Substitutions in an antibody Fv against a bacterial pterin-4-alpha-carbinolamine dehydratase

The starting design was an antibody Fv of 225 residues, directed at a putative pterin-4-alpha-carbinolamine dehydratase from bacteria. Every structure and binding outcome described here was computed, not measured.

Target: MATLSEQRCKPCREGGASLKGEALKAYAEQLNPDWDVVDEHHLRREFRFDDFRQALAFVNRVGELAEQENHHPDIYLGYGRVRIDLWTHKIGGLHENDFVLAAKIDRL

Starting design: VH: EVQLVESGGGLVQPGGSLRLSCAASGFTFSKVEIHWVRQAPGKGLEWVASIKGKSGTTYYADSVKGRFTISADTSKNTAYLQMNSLRAEDTAVYYCARSISYLLLDYWGQGTLVTVSS VL: DIQMTQSPSSLSASVGDRVTITCRASQSIQNALAWYQQKPGKAPKLLIYSADILQSGVPSRFSGSRSGTDFTLTISSLQPEDFATYYCQQDFMYPLTFGQGTKVEIK

Binder residues are labelled HC (heavy chain) or LC (light chain), and residues without a label belong to the target. Numbering is sequential along each chain and follows no antibody scheme.

The modelled Fv met a largely helical surface, mainly through its light chain. In CDR-L3, LC Asp91 formed a salt bridge with Arg61, LC Phe92 lay against Arg61, Glu64, Leu65 and Leu108, and LC Met93 and LC Tyr94 flanked Arg107. In CDR-L1, LC Gln27, LC Ser28 and LC Gln30 made hydrogen bonds along the stretch from Asn60 to Gln68. LC Asp1, in the framework, paired with Arg107.

HC Tyr59 hydrogen-bonded to the backbone of Asp106, and HC Tyr102 rested on Ala57 and Arg61. HC Asp62 sat near the similarly charged Glu6. Each variant below was compared with its parent, the best design up to that point.

1. HC Y102R + LC S28T replaced the CDR-H3 tyrosine lying on Ala57 and Arg61, and the CDR-L1 serine that hydrogen-bonded to Glu64 and, through its backbone, to Gln68. Due to these substitutions, the predicted interaction was severely undermined, and the parent was kept. No reliable pose emerged. A positive charge beside Arg61 may have been repelled, although the added methyl group at LC position 28 could also have interfered.

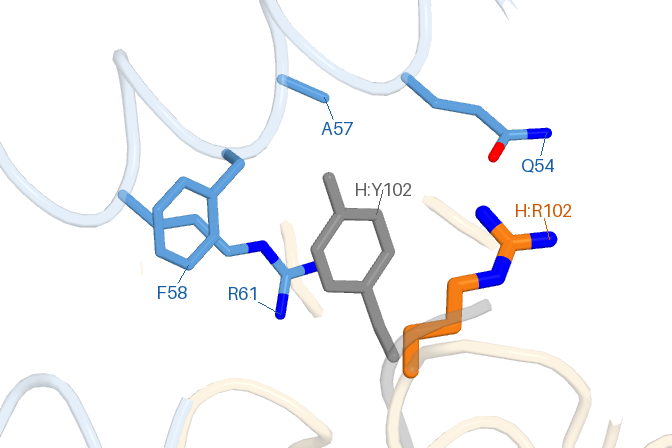
HC Y102R is overlaid on the parent's pose near Gln54, Ala57, Phe58 and Arg61, with the old side chain gray, the new one orange and target residues blue. Only one of the repeated predictions is pictured each time, with dashes for its possible hydrogen bonds; the text counts only contacts that most of the models share.

2. LC A32D + F92I changed an alanine that grazed Arg61 and the phenylalanine that covered Arg61, Glu64, Leu65 and Leu108. In comparison to the parent, this binder showed a large loss of predicted affinity and was discarded. It could not be placed on the target with confidence. Isoleucine, shorter and branched near the backbone, probably could not cover the same surface as a flat ring, but the new aspartate may have shared the blame.

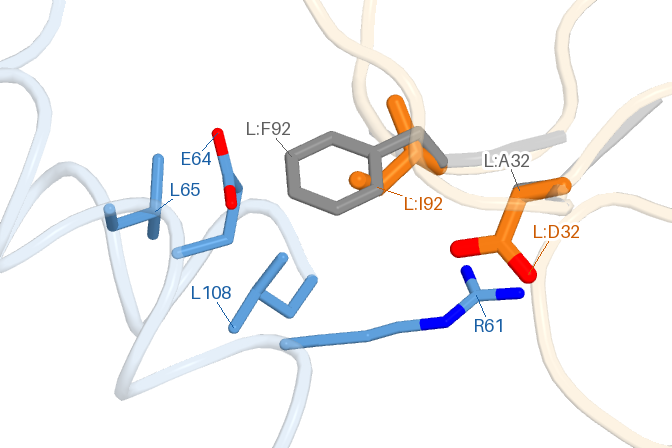
LC A32D + F92I is overlaid on the parent's pose beside Arg61, Glu64, Leu65 and Leu108.

3. LC D91L + F92W altered the aspartate paired with Arg61 and the neighbouring phenylalanine, both of which also hydrogen-bonded to that arginine through their backbones. All told, the variant was predicted to bind far more weakly, so the parent stayed. Its binding geometry was uncertain. Tryptophan may have been too bulky against the helix, or leucine a poor neighbour for the charged end of Arg61.

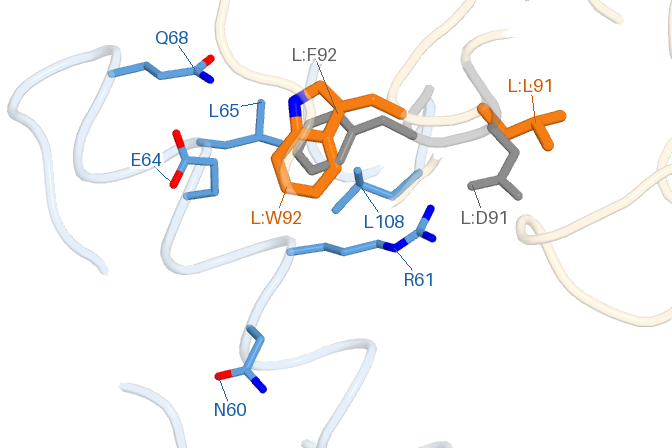
LC D91L + F92W is overlaid on the parent's pose among Asn60, Arg61, Glu64, Leu65, Gln68 and Leu108.

4. LC Y94H exchanged a CDR-L3 tyrosine whose ring leaned on Arg107 while its backbone hydrogen-bonded to the same residue. With the parent as reference, predicted affinity increased, and the substitution was carried forward. LC His94 kept the backbone bonds and traded the ring packing for a side-chain hydrogen bond to the backbone of Arg107. Histidine has polar atoms within its compact ring, which likely let it reach a partner that tyrosine's distant hydroxyl could not.

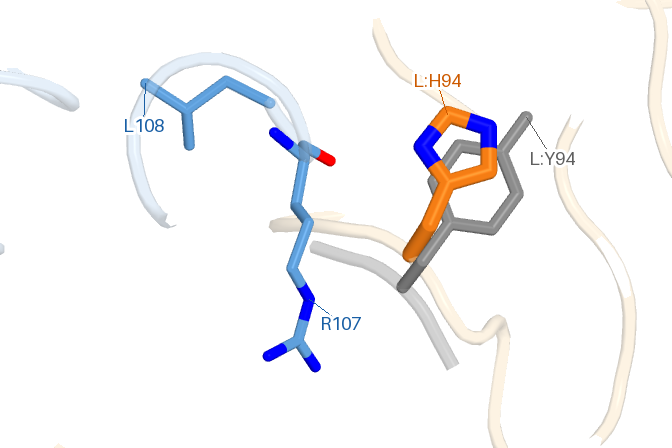
LC Y94H is shown with Arg107 and Leu108.

5. HC Y59N + LC P95L replaced the CDR-H2 tyrosine bonded to the backbone of Asp106 and a CDR-L3 proline in marginal contact with Arg107. The prediction marked this variant as strongly affinity-lowering, and it was dropped. There was no trustworthy pose to inspect. Asparagine may have been too short to reach the target backbone, and losing proline's rigidity may have loosened the loop carrying LC His94.

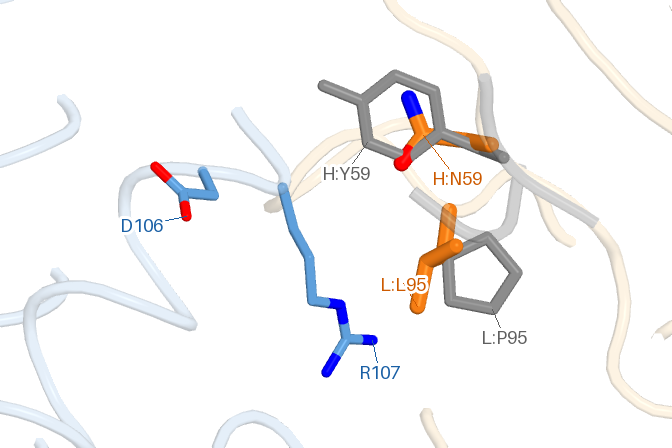
HC Y59N + LC P95L is overlaid on the parent's pose near Asp106 and Arg107.

6. HC K52R + LC Q30I changed a CDR-H2 lysine that just reached Leu108, and a glutamine that lay on Glu64 and hydrogen-bonded to the backbone of Asn60. As a result, predicted affinity increased, and this variant became the parent. HC Arg52 formed a hydrogen bond to the backbone of Leu108, plausibly helped by its longer reach. LC Ile30 gave up the bond to Asn60 but stayed against Glu64, whose methylene groups can accept a nonpolar neighbour. Either substitution could have supplied the gain.

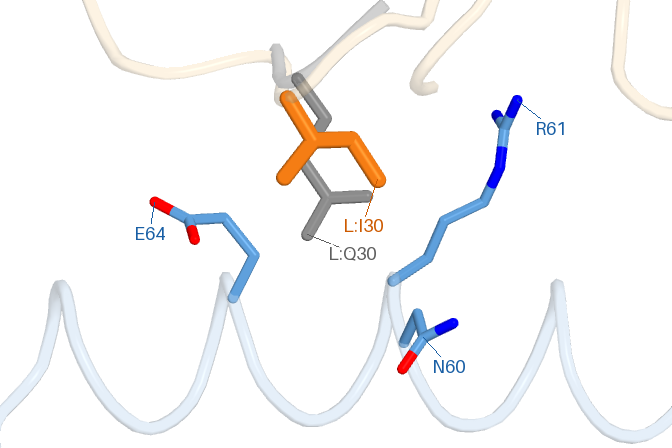
LC Q30I is shown with Asn60, Arg61 and Glu64.

7. HC S101T + LC Q55A altered a CDR-H3 serine that brushed Gln54 and a CDR-L2 glutamine with no lasting target contact. The modelled interaction was essentially undisturbed by the pair, and the parent was retained. HC Thr101 touched Gln54 just as lightly, and LC Ala55 remained out of contact. Both positions were probably too peripheral for these changes to matter much.

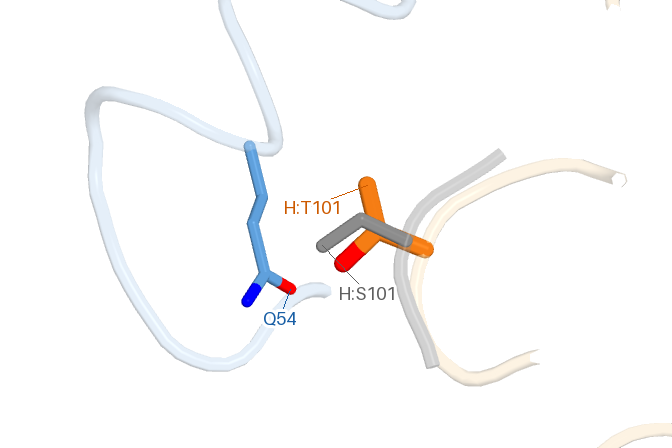
HC S101T is shown with Gln54.

8. LC I30Q + M93I restored glutamine in place of the isoleucine on Glu64 and replaced the methionine nestled among Leu65, Arg107 and Leu108. Compared with the parent, this binder showed a steep loss of computed affinity and was set aside. No dependable pose was found. Since earlier designs had docked with LC Gln30, suspicion fell mainly on LC Ile93, whose branched side chain may not have fitted where flexible methionine did. That substitution was not tested alone, however.

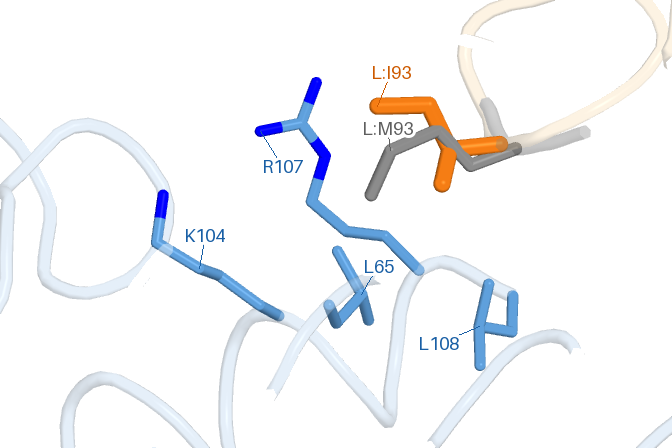
LC M93I is shown with Leu65, Lys104, Arg107 and Leu108.

9. HC Y102V + LC A32N changed the tyrosine on Ala57 and Arg61, and the alanine at the edge of Arg61. All told, the variant was expected to bind about as well as the parent, which was kept. HC Val102 retained contact with Arg61 but not Ala57, LC Asn32 only skimmed Arg61, and LC Ile30 gained packing against Asn60. LC Asp91 lost its salt bridge and backbone hydrogen bond to Arg61. Those bonds and the tyrosine ring thus appeared dispensable here, or were compensated for.

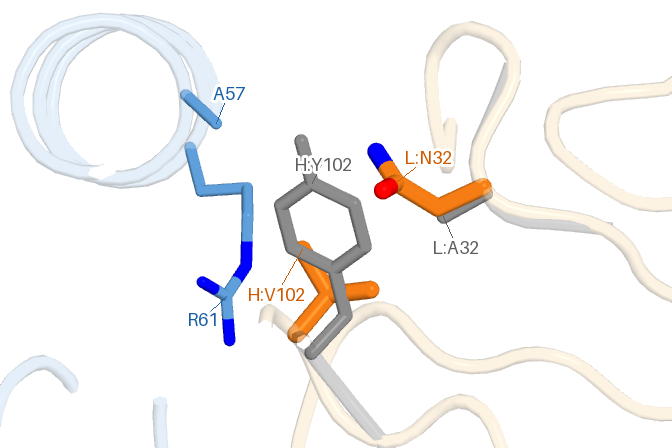
HC Y102V + LC A32N is shown with Ala57 and Arg61.

10. LC I30T + D91Y replaced the isoleucine against Glu64 and the aspartate paired with Arg61. Relative to the parent, predicted affinity decreased sharply, and neither substitution was adopted. LC Thr30 still met Glu64, while LC Tyr91 kept the backbone bond to Arg61 without the salt bridge. HC Arg52 gained a bond to the backbone of Asp106, but LC Met93 left Leu65, and the side chains of LC Asp1 and LC His94 lost their bonds to Arg107. Given variant 9, this wider disturbance, perhaps caused by the bulky tyrosine, seemed a better explanation than the missing bridge to Arg61 alone.

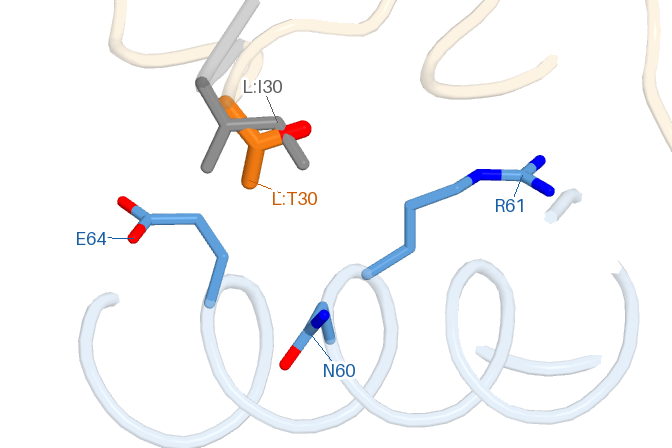
LC I30T is shown with Asn60, Arg61 and Glu64.

11. LC H94D exchanged the histidine that held Arg107 through both backbone and side chain. The variant was predicted to be strongly affinity-lowering, so histidine stayed. LC Asp94 preserved the backbone bonds but lost the side-chain bond, and LC Phe92 lost its backbone bond to Arg61. An acid might seem a natural partner for arginine, yet no salt bridge formed. The position probably needed a group able to bond to the backbone of Arg107 or pack against the residue, and aspartate did neither.

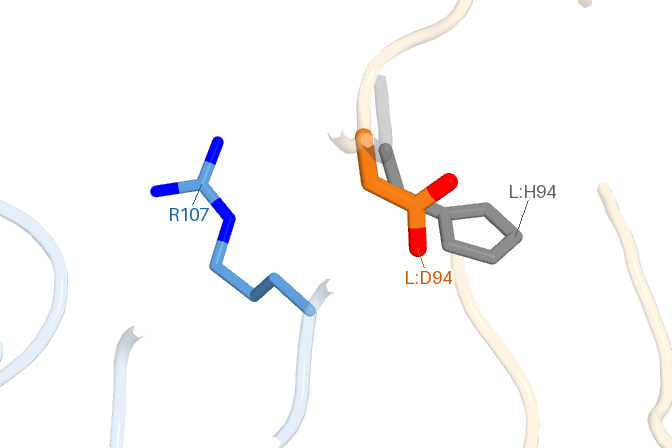
LC H94D is shown with Arg107.

12. LC S28N + I30H changed the serine bonded to Glu64 and Gln68, and the nearby isoleucine, both of which rested on Glu64. As a result, modelled affinity fell greatly, and the parent was kept. LC Asn28 retained the hydrogen bonds but no longer packed against Glu64, while LC His30 still did. A poorer fit along the helix was possible, but these small contact changes did not explain so large a loss.

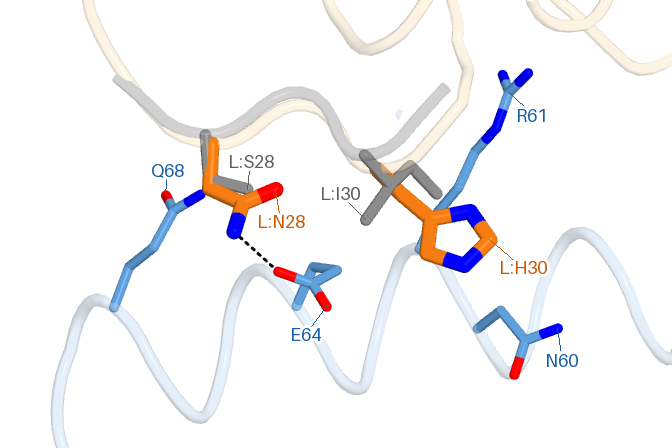
LC S28N + I30H is shown with Asn60, Arg61, Glu64 and Gln68.

13. HC I100K + L104P altered two CDR-H3 residues, neither in steady contact with the target. Due to this pair, the predicted interaction was reinforced, and both substitutions were carried forward. The new residues also stayed off the target, but HC Tyr102, between them, now reached Phe49 and Leu108, while LC Phe92 relinquished Leu108. The pair likely reshaped or stiffened the loop, seating the tyrosine more fully on a hydrophobic patch.

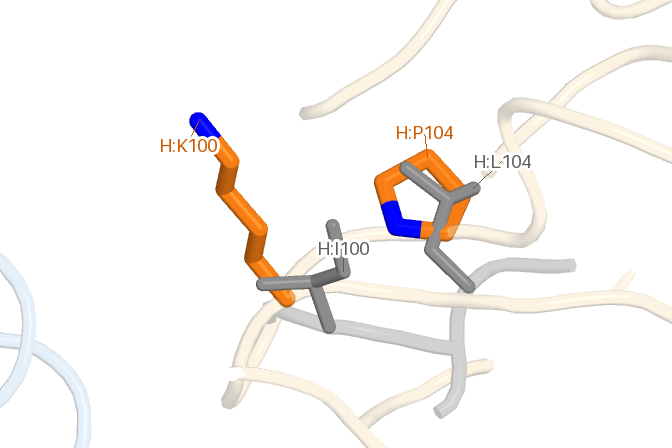
HC I100K + L104P is shown, with no target residue near enough to be drawn.

14. HC S99A + S101T replaced a CDR-H3 serine without persistent target contact and another that by now lay against Gln54. In comparison to the parent, this binder showed a gain in predicted affinity and became the new parent. HC Ala99 made no steady contact, and HC Thr101 only grazed Gln54, so the contacts did not account for the gain. HC S101T had been part of the neutral variant 7, which suggested a role for the alanine or for the altered loop around it.

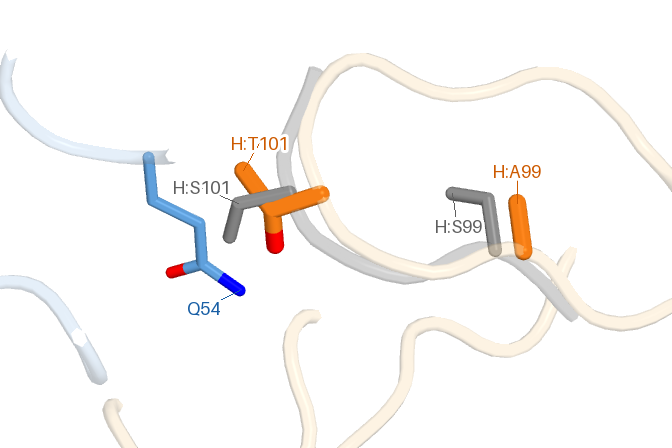
HC S99A + S101T is shown with Gln54.

15. LC I30L + P95F changed the isoleucine on Glu64 and the proline at the fringe of Arg107. All told, the variant was predicted to bind far more weakly and was rejected. The pose shifted, leaving LC Leu30 on Asn60 and LC Phe95 without steady contact. New bonds joined HC Lys31 to Asp50, HC Thr101 to Gln54 and HC Tyr102 to Leu108. Lost were those from HC Tyr59 to Leu108, LC Asp1 to Arg107 and LC Gln27 to Gln68. As in variant 5, removing the proline may have distorted CDR-L3, though neither variant isolated it.

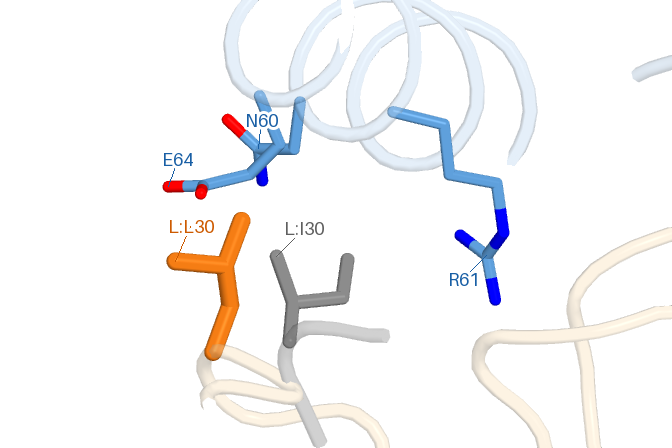
LC I30L is shown with Asn60, Arg61 and Glu64.

The best design overall was variant 14, predicted to bind far more strongly than the start. It carried HC K52R + S99A + I100K + S101T + L104P and LC Q30I + Y94H.

Final design: VH: EVQLVESGGGLVQPGGSLRLSCAASGFTFSKVEIHWVRQAPGKGLEWVASIRGKSGTTYYADSVKGRFTISADTSKNTAYLQMNSLRAEDTAVYYCARAKTYLPLDYWGQGTLVTVSS VL: DIQMTQSPSSLSASVGDRVTITCRASQSIINALAWYQQKPGKAPKLLIYSADILQSGVPSRFSGSRSGTDFTLTISSLQPEDFATYYCQQDFMHPLTFGQGTKVEIK

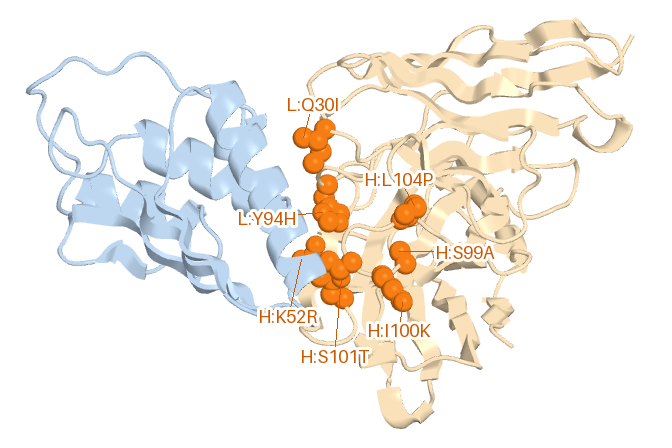
The final complex is shown with the target pale blue, the binder pale orange and the side chains that differ from the start as orange spheres.

The predictions favored a binder whose CDR-L3 spanned the target from Arg61 to Arg107. That meant aspartate at LC 91, phenylalanine at LC 92, flexible methionine at LC 93, histidine at LC 94 to bond with the target backbone, and proline at LC 95. Only the preference at LC 94 was established by single substitutions. In CDR-L1, a small serine at LC 28 and a nonpolar isoleucine at LC 30 suited Glu64, while the unvaried LC Gln27 and LC Asp1 held Gln68 and Arg107.

On the heavy chain, the predictions favored long hydrogen-bond donors, HC Arg52 and HC Tyr59, at the backbone of Leu108. They also favored an uncharged packing residue at HC 102, where tyrosine finally covered Phe49, Ala57, Phe58, Arg61 and Leu108, apparently supported by loop residues that made little contact themselves. The changes to avoid, mostly inferred from paired substitutions, were a positive charge at HC 102, a short residue at HC 59, aspartate at LC 94, larger residues at LC 28 or LC 91, altered side-chain shapes at LC 92 and LC 93, and removal of LC Pro95.